Side-chain swaps in a nanobody against darcynin

The target is the bacterial protein darcynin: MSTEPQTMTLFMLVRTTPAWLALAPKDRFAFFDAHIDPLLAAQPAVKLRFYDAEFYDARVSDVLVWETADQAAYRAIVEGLRETPFWDHYFHIVDIIPAIENAYADHYDAKLIGAAA

The starting binder is a nanobody: QVQLQESGGGLVQAGGSLRLSCAASGSSISKFSLGWYRQAPGKLRELVAAISPTGIPYYADSVKGRFTISRDNAKNTVYLQMNSLKAEDTAVYYCNARVFVERGYYSYWGQGTQVTVSS

A model of the two together, with the target as the first chain:
């Protein structure tokens, strides 16, 4: 077992709802600024990136990629998200897939998959 | 791309005051949420204060009533007025700017400025 904090990546698969799609862009930004940004601000150990998926998958509109070694920080953000209209009003949460980068290589002290020789 | 540069740190006696400034370049900060964070040796970086694009502030409980965050969009600058300083406030203070746009979330950090509060 590693003695170092393990960085985990959590792929949150979401689908926009009609309620979200009915918002003007300025109201979408205002929603993030008022409700989502404070959650992220409180947890600087957690990084977030958005990926558009709507052109490639009919079930999923976006993939939110969360990265952190502090799982309590991630959980605090998720608890906060569930208290806002983000959760199941503007976005349906399709799935959350937790993953650890290169866990196989780290376990066997092996070269990273795809790394240049 | 936004570059952030903190200034105003230094050594101050307990009970004293400092004003931190963070100058931004590369883009206007008018649409950004801005924040001040601090990190003491051996501790995780923590939020001290944040201010929304429309001027709504938020403070950590440990600094409420003592610290004031403000923004001057015309000068592309965010400030942290720190009053009634305590030894526990000793840390490196970092400026942060965050924005949600149609295709992403961006976050930028300054280099930090040291604040040392002596008793």
């Amino acid at each position: 077992m590693s003695t170092e904090p393990q960085t985990m990546t959590l792929f949150m698969l979401v689908r926009t709802t009609p309620a979200w799609l009915a918002l003007a862009p300025k109201d979408r930004f205002a929603f993030f600024d008022a409700h989502i940004d404070p959650l992220l601000a409180a947890q600087p150990a957690v990084k977030l990136r958005f990926y558009d998926a709507e052109f490639y998958d009919a079930r999923v509109s976006d993939v939110l990629v969360w990265e952190t070694a502090d799982q309590a920080a991630y959980r605090a953000i998720v608890e906060g998200l569930r208290e806002t209209p983000f959760w199941d009003h503007y976005f349906h949460i399709v799935d959350i897939i937790p993953a650890i980068e290169n866990a196989y290589a780290d376990h066997y002290d092996a070269k990273l998959i795809g790394a240049a020789a | 791309q936004v570059q952030l540069q903190e200034s105003g740190g230094g050594l101050v006696q307990a009970g004293g005051s400092l004003r931190l400034s963070c100058a931004a370049s590369g883009s206007s900060i008018s649409k950004f949420s801005l924040g001040w964070y601090r990190q003491a040796p051996g501790k995780l970086r923590e939020l001290v204060a944040a201010i929304s694009p429309t001027g709504i502030p938020y403070y950590a409980d440990s600094v409420k009533g003592r610290f004031t965050i403000s923004r001057d969009n015309a000068k592309n600058t965010v400030y942290l007025q720190m009053n009634s300083l305590k030894a526990e406030d000793t840390a490196v203070y970092y400026c942060n700017a965050r924005v949600f746009v149609e295709r992403g979330y961006y976050s930028y950090w300054g280099q930090g400025t040291q604040v040392t509060v002596s008793s």

Nothing here was measured: all structures and effects on binding are computed predictions.

The first variant makes the binder swaps Pro57→Thr in CDR2 and Glu102→Asp in CDR3. With the starting design as the reference, predicted affinity decreases. Pro57 has no stable contact with the target, and Glu102 only grazes target Phe29. The variant cannot be placed reliably on the target, so there are no new contacts to explain the loss.

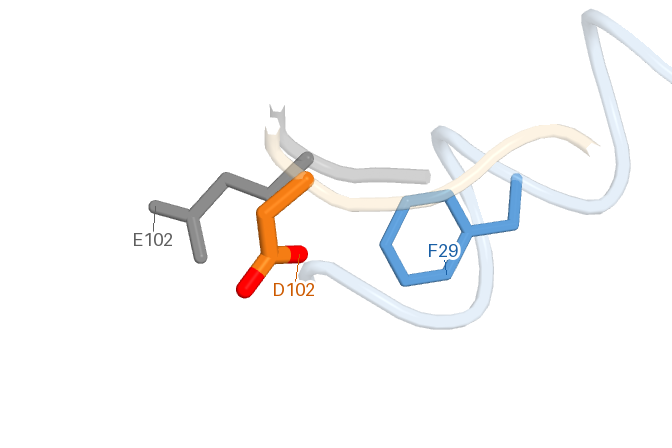
Glu102→Asp near target Phe29, with the variant laid onto the reference pose, the old side chain gray, the new one orange and the target blue. Dashes in these pictures mark polar contacts in a single prediction; the text follows the consensus of the predictions, so the two can differ.

If Thr54→Ser in CDR2 is made with Val101→Leu and Glu102→Tyr in CDR3, binding is predicted to be much poorer. Thr54 makes no lasting contact, while Val101 and Glu102 brush target Phe29. Both CDR3 swaps add bulk and might crowd that spot, but the variant has no dependable pose in which to check this.

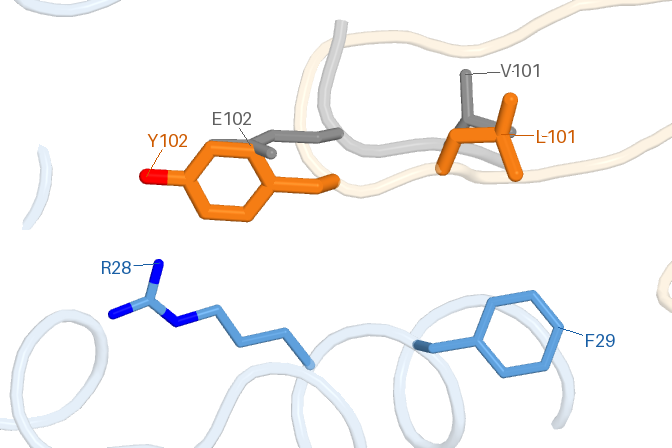
Glu102→Tyr and Val101→Leu beside target Arg28 and Phe29.

With Pro53→Lys, Val101→Thr and Glu102→Asp, the modelled binder appears to bind much more tightly, and this variant becomes the reference. In CDR2, Pro53 hardly reaches target Asp33, whereas the long, positive lysine lies against it and forms a salt bridge. Thr101 and Asp102 only skim target Phe29 and Phe50.

Elsewhere in CDR3, Arg103 trades its salt bridge with target Asp52 for a backbone hydrogen bond to target Phe50. Binder Tyr105 settles against target Asp37 and pairs its backbone with that of target Leu48. The new charge pair and this pairing along a target strand plausibly explain the gain, though no single swap can be credited.

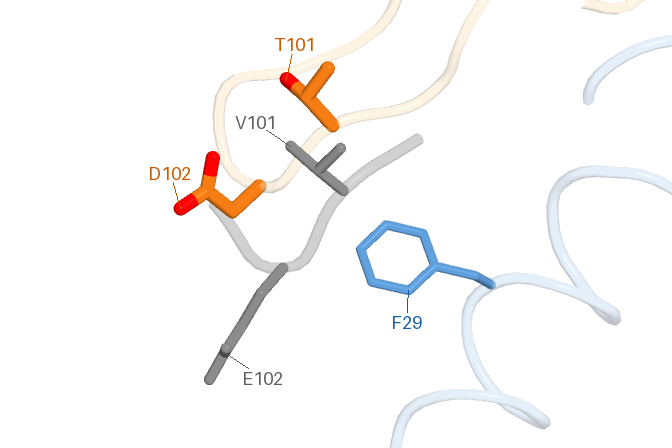
Glu102→Asp and Val101→Thr beside target Phe29.

Following Phe100→Tyr, Arg103→Thr and Tyr106→Trp, all in CDR3, predicted affinity falls sharply. Phe100 nestles among target Phe32, Ile36, Asp37, Leu40 and Phe50. Tyr100 rests only on the target's aromatic Phe29, Phe32 and Phe50, suggesting that its hydroxyl fits poorly in this mostly nonpolar pocket. Thr103 keeps the backbone bond to target Phe50, and Trp106, like the tyrosine it replaces, lies against target Arg49.

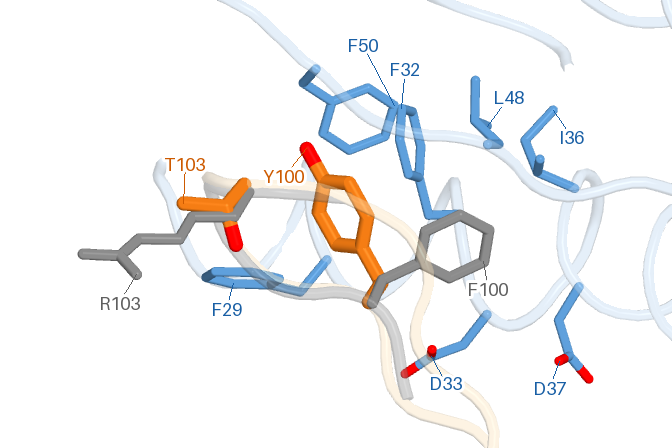
Phe100→Tyr and Arg103→Thr among target residues including Phe32, Ile36 and Phe50.

If Lys53→Ser, Ile56→Lys and Tyr106→Leu are made, binding is expected to be far poorer. The short, neutral serine gives up the salt bridge to target Asp33, and Leu106 loses hold of target Arg49. Position 56 in CDR2 has no regular partner before or after, so its new charge is no substitute. Binder Phe100 also parts from target Leu40, and the backbone bond to target Phe50 disappears.

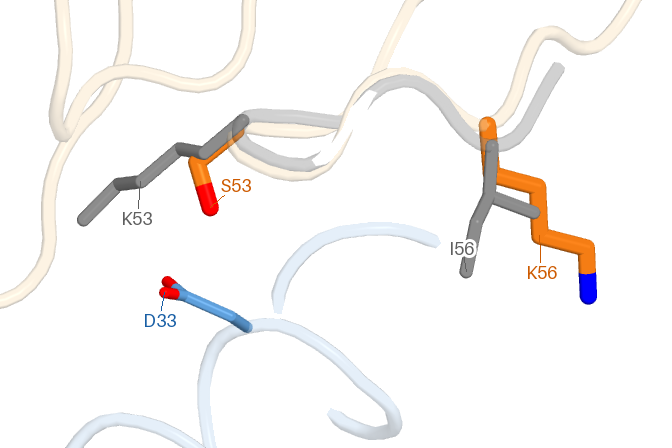
Lys53→Ser and Ile56→Lys with target Asp33.

With Phe100→Arg and Tyr105→Phe, the binder is predicted to bind much less tightly. No reliable pose emerges, so only the old contacts offer clues. Arginine would bring a charge into the hydrophobic surroundings of Phe100, and phenylalanine lacks the hydroxyl with which Tyr105 hydrogen-bonds to target Asp37.

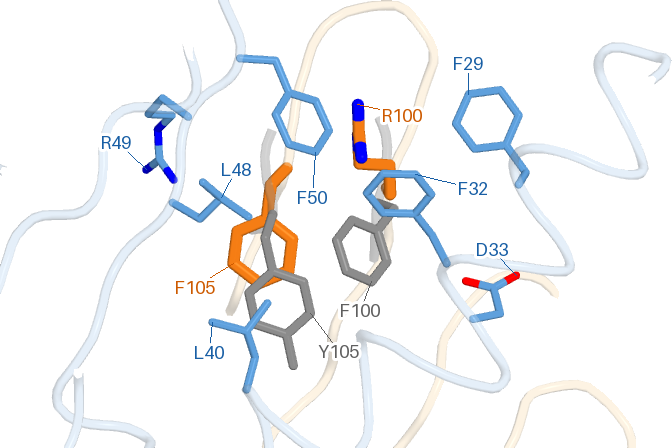
Phe100→Arg and Tyr105→Phe laid onto the reference pose, near target Phe32, Leu40, Leu48 and Phe50.

After Lys31→Arg in CDR1, together with Thr101→Leu and Tyr106→Leu, computed affinity decreases greatly. Neither residue at position 31 engages the target steadily, and position 101 remains at the fringe of target Phe29. Leu106 again drops the contact with target Arg49, and binder Arg103 and Tyr105 lose their backbone hydrogen bonds to target Leu48, Arg49 and Phe50. An aromatic ring at 106 may help hold the loop against this strand.

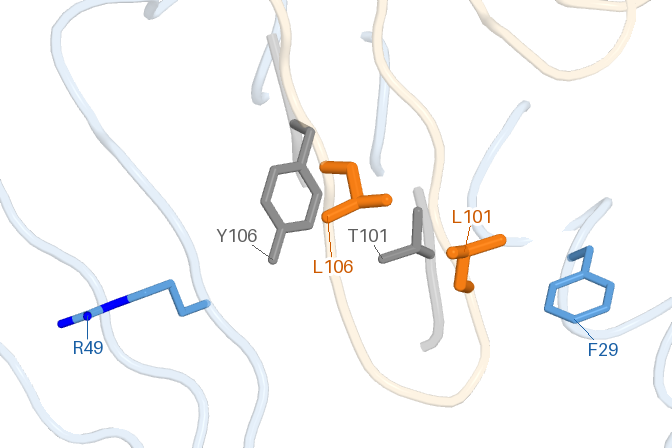
Thr101→Leu and Tyr106→Leu with target Phe29 and Arg49.

If Thr101→Tyr, Asp102→Tyr and Arg103→Leu are made, modelled binding is much poorer. Tyr101 still only grazes target Phe29, but Tyr102 now leans on it, and Leu103 meets target Phe32. Meanwhile the backbone bond from position 103 to target Phe50 is gone, and binder Tyr105 lets go of target Asp37. The extra hydrophobic contact seems a poor exchange for these hydrogen bonds.

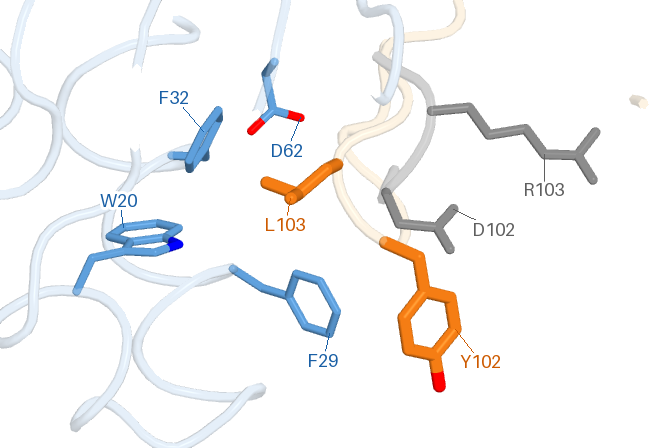
Arg103→Leu and Asp102→Tyr near target Trp20, Phe29, Phe32 and Asp62, with the reference binder laid onto the variant's pose.

With Arg98→Tyr, Asp102→Glu and Arg103→Thr, the binder is expected to hold the target far more weakly. In the reference, Arg98 of CDR3 forms a salt bridge with target Asp37 and rests on target Ala41. Tyrosine cannot supply that positive charge, which is a likely cause, although the variant's placement is too uncertain to confirm it.

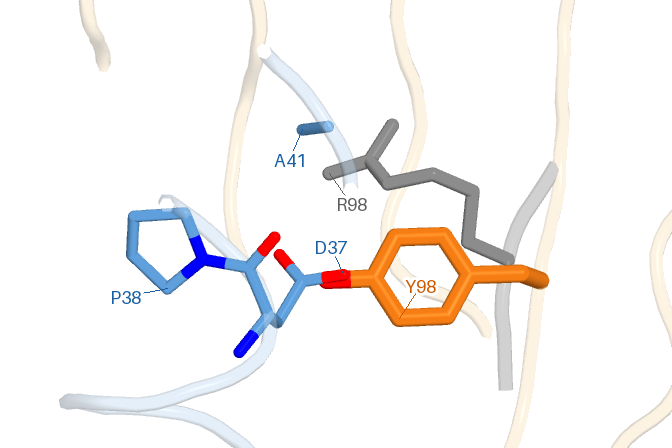
Arg98→Tyr laid onto the reference pose, beside target Asp37, Pro38 and Ala41.

Following Phe100→Trp and Gly104→Thr, predicted affinity drops steeply. Tryptophan may be too large for the pocket that Phe100 occupies. Gly104 passes lightly over target Leu48, Arg49 and Phe50, where a branched side chain could obstruct backbone pairing. Without a trustworthy pose for the variant, both ideas remain inferences.

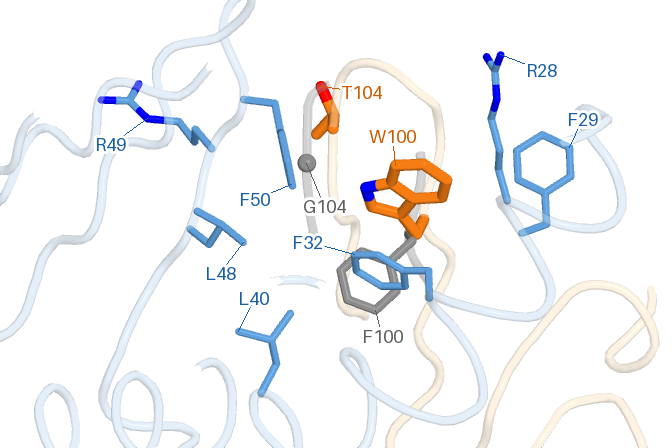
Phe100→Trp and Gly104→Thr near target residues including Phe32, Leu40, Leu48 and Phe50.

If Arg98→Gln, Asp102→Glu and Gly104→Leu are made, binding is predicted to be far poorer. Again there is no well-defined complex to inspect. Glutamine can donate hydrogen bonds but cannot replace the salt bridge to target Asp37, and leucine adds bulk where glycine runs beside the target strand. Either could be costly.

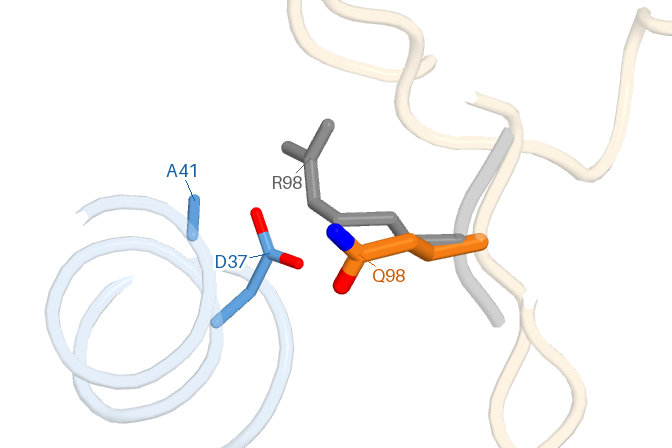
Arg98→Gln laid onto the reference pose, beside target Asp37 and Ala41.

With Phe32→Tyr in the binder's CDR1 and Pro57→Thr in its CDR2, the modelled binder appears to bind more tightly, and this variant becomes the reference. Neither position contacts the target consistently before or after, so the contacts do not explain the gain. Pro57→Thr was also part of the first variant, which fared worse: the result for a combination is no verdict on each swap in it.

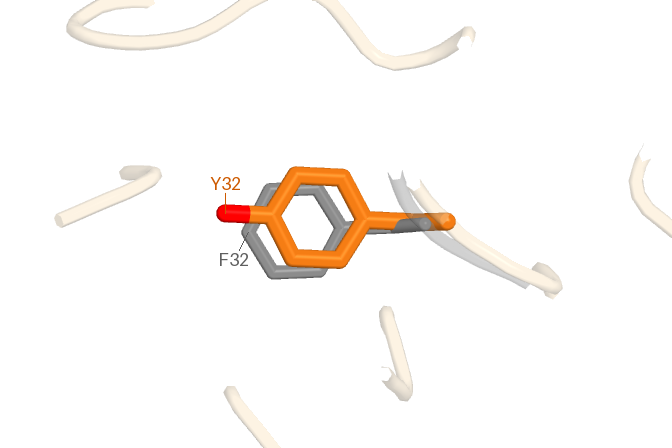
The binder swap Phe32→Tyr, with no target residue close enough to draw.

After Phe100→Leu and Tyr105→Met, computed affinity falls far below that of the new reference. Leu100 retains only target Phe32 and Phe50 from the broad patch that the ring covers. Met105 keeps the backbone bonds and target Leu40, but loses the hydrogen bond to target Asp37 and the packing against target Asp37 and Leu48. Binder Lys53 loses its salt bridge too. New hydrogen bonds from binder Ser33, Ser52 and Thr54 to the target's Asp37 and Asp33 apparently do not compensate.

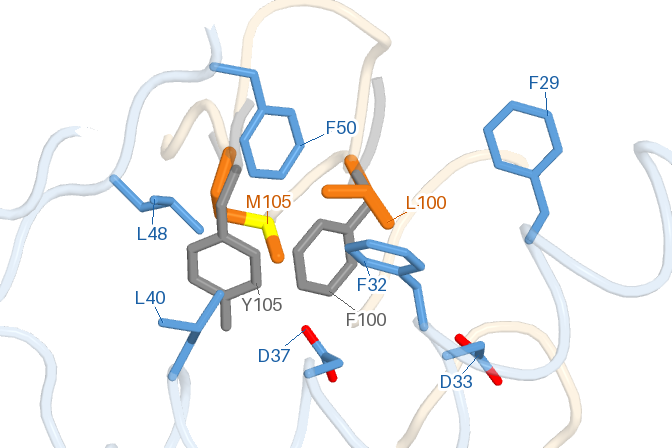
Phe100→Leu and Tyr105→Met among target residues including Phe32, Asp37, Leu40 and Phe50.

If Phe100→Tyr, Arg103→Pro and Tyr106→Asn are made, binding is expected to be much poorer. The binder shifts on the target, leaving Tyr100 with only target Phe50 and Asn106 without a steady partner. Pro103 preserves the backbone bond and reaches target Tyr51, but the links from binder Lys53 to target Asp33 and from binder Tyr105 to target Asp37 break. Once more, tyrosine seems to fit position 100 less well than phenylalanine.

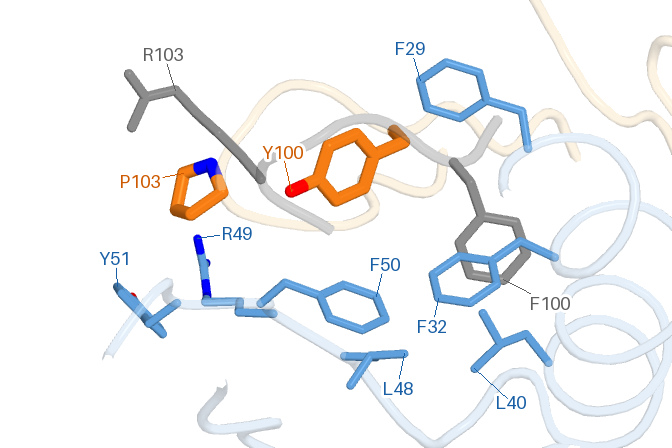
Phe100→Tyr and Arg103→Pro near target residues including Phe32, Phe50 and Tyr51.

With Tyr105→Ser and Tyr106→Val, the binder is predicted to bind far less tightly. Ser105 still pairs with the backbone of target Leu48, but no longer covers target Asp37, Leu40 and Leu48 with a side chain. Val106 falls away from target Arg49, and the salt bridge from binder Lys53 is lost. Backbone pairing appears insufficient without the rings.

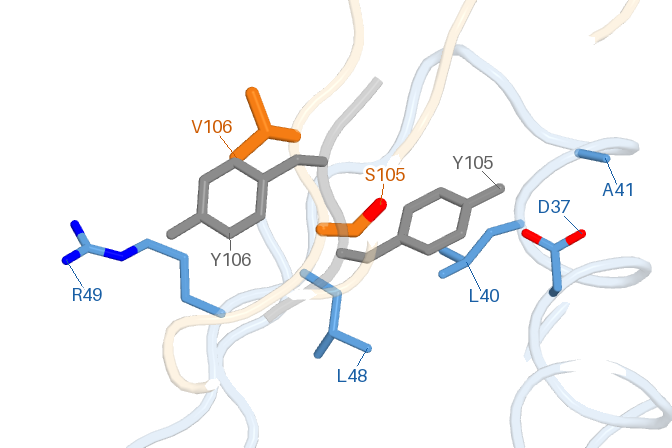
Tyr105→Ser and Tyr106→Val with target Asp37, Leu40, Ala41, Leu48 and Arg49.

Following Lys53→Ala and Tyr106→Glu, predicted affinity decreases. Ala53 touches target Phe29 and hydrogen-bonds to target Asp33 through its backbone, but the salt bridge is gone. Glu106 makes no lasting contact with target Arg49 despite its opposite charge. Added hydrogen bonds from binder Ser33, Ser52 and Thr54 may soften the loss.

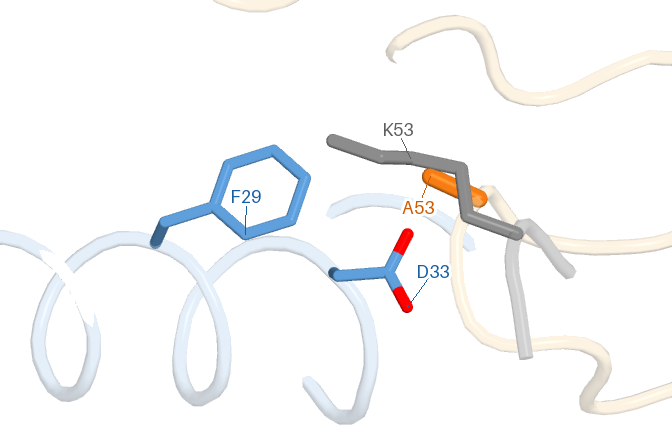
Lys53→Ala beside target Phe29 and Asp33.

If Gly104→Asp and Tyr106→Phe are made, modelled binding is much poorer, and the variant finds no convincing pose. Phenylalanine retains a ring that could lie on target Arg49, so suspicion falls more on the aspartate, which adds size and charge next to the target strand. The two effects cannot be separated here.

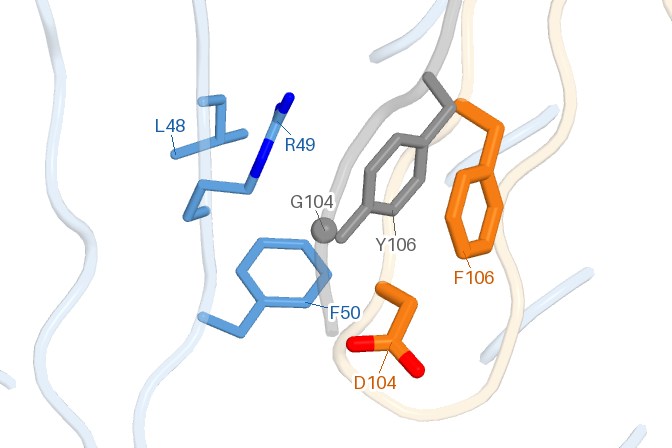
Gly104→Asp and Tyr106→Phe laid onto the reference pose, beside target Leu48, Arg49 and Phe50.

The best design overall carries Phe32→Tyr, Pro53→Lys, Pro57→Thr, Val101→Thr and Glu102→Asp. Its interface is modelled with confidence, and it is predicted to bind far better than the starting nanobody.

Its sequence is: QVQLQESGGGLVQAGGSLRLSCAASGSSISKYSLGWYRQAPGKLRELVAAISKTGITYYADSVKGRFTISRDNAKNTVYLQMNSLKAEDTAVYYCNARVFTDRGYYSYWGQGTQVTVSS

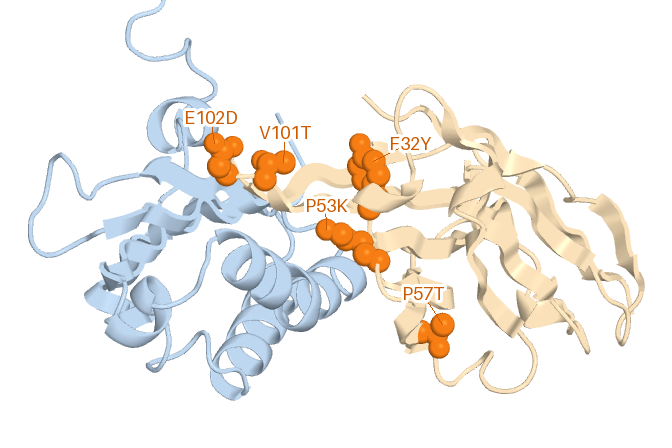
The whole final complex, with the target pale blue, the binder pale orange and the side chains that differ from the start as orange spheres.

Against darcynin, the predictions favor a binder that engages both a helix and the strand beside it. The helix's acidic residues call for long, positive side chains: binder Lys53 for target Asp33 and binder Arg98 for target Asp37. The hydrophobic patch formed by target Phe29, Phe32, Ile36, Leu40 and Phe50 is best served by phenylalanine at binder position 100. Tyrosine at 105 offers a ring for target Leu40 and Leu48 and a hydroxyl for target Asp37, while an aromatic residue at 106 covers target Arg49.

Along the strand, the favored designs pair the backbone of binder positions 103 and 105 with target Phe50 and Leu48, keeping glycine at 104 between them. The best design has small polar residues at 101 and 102. The binder's framework residues Tyr37, Leu47 and Trp109, never varied here, complete the interface around target Ala41 and Pro44.

Because the swaps always come in groups, each of these preferences is an inference. With that caution, the predictions argue against removing the positive charge at binder position 53 or 98, replacing Phe100 even with another aromatic residue, adding a side chain at 104, giving up the rings at 105 and 106, or placing bulky hydrophobic residues at 101 and 102.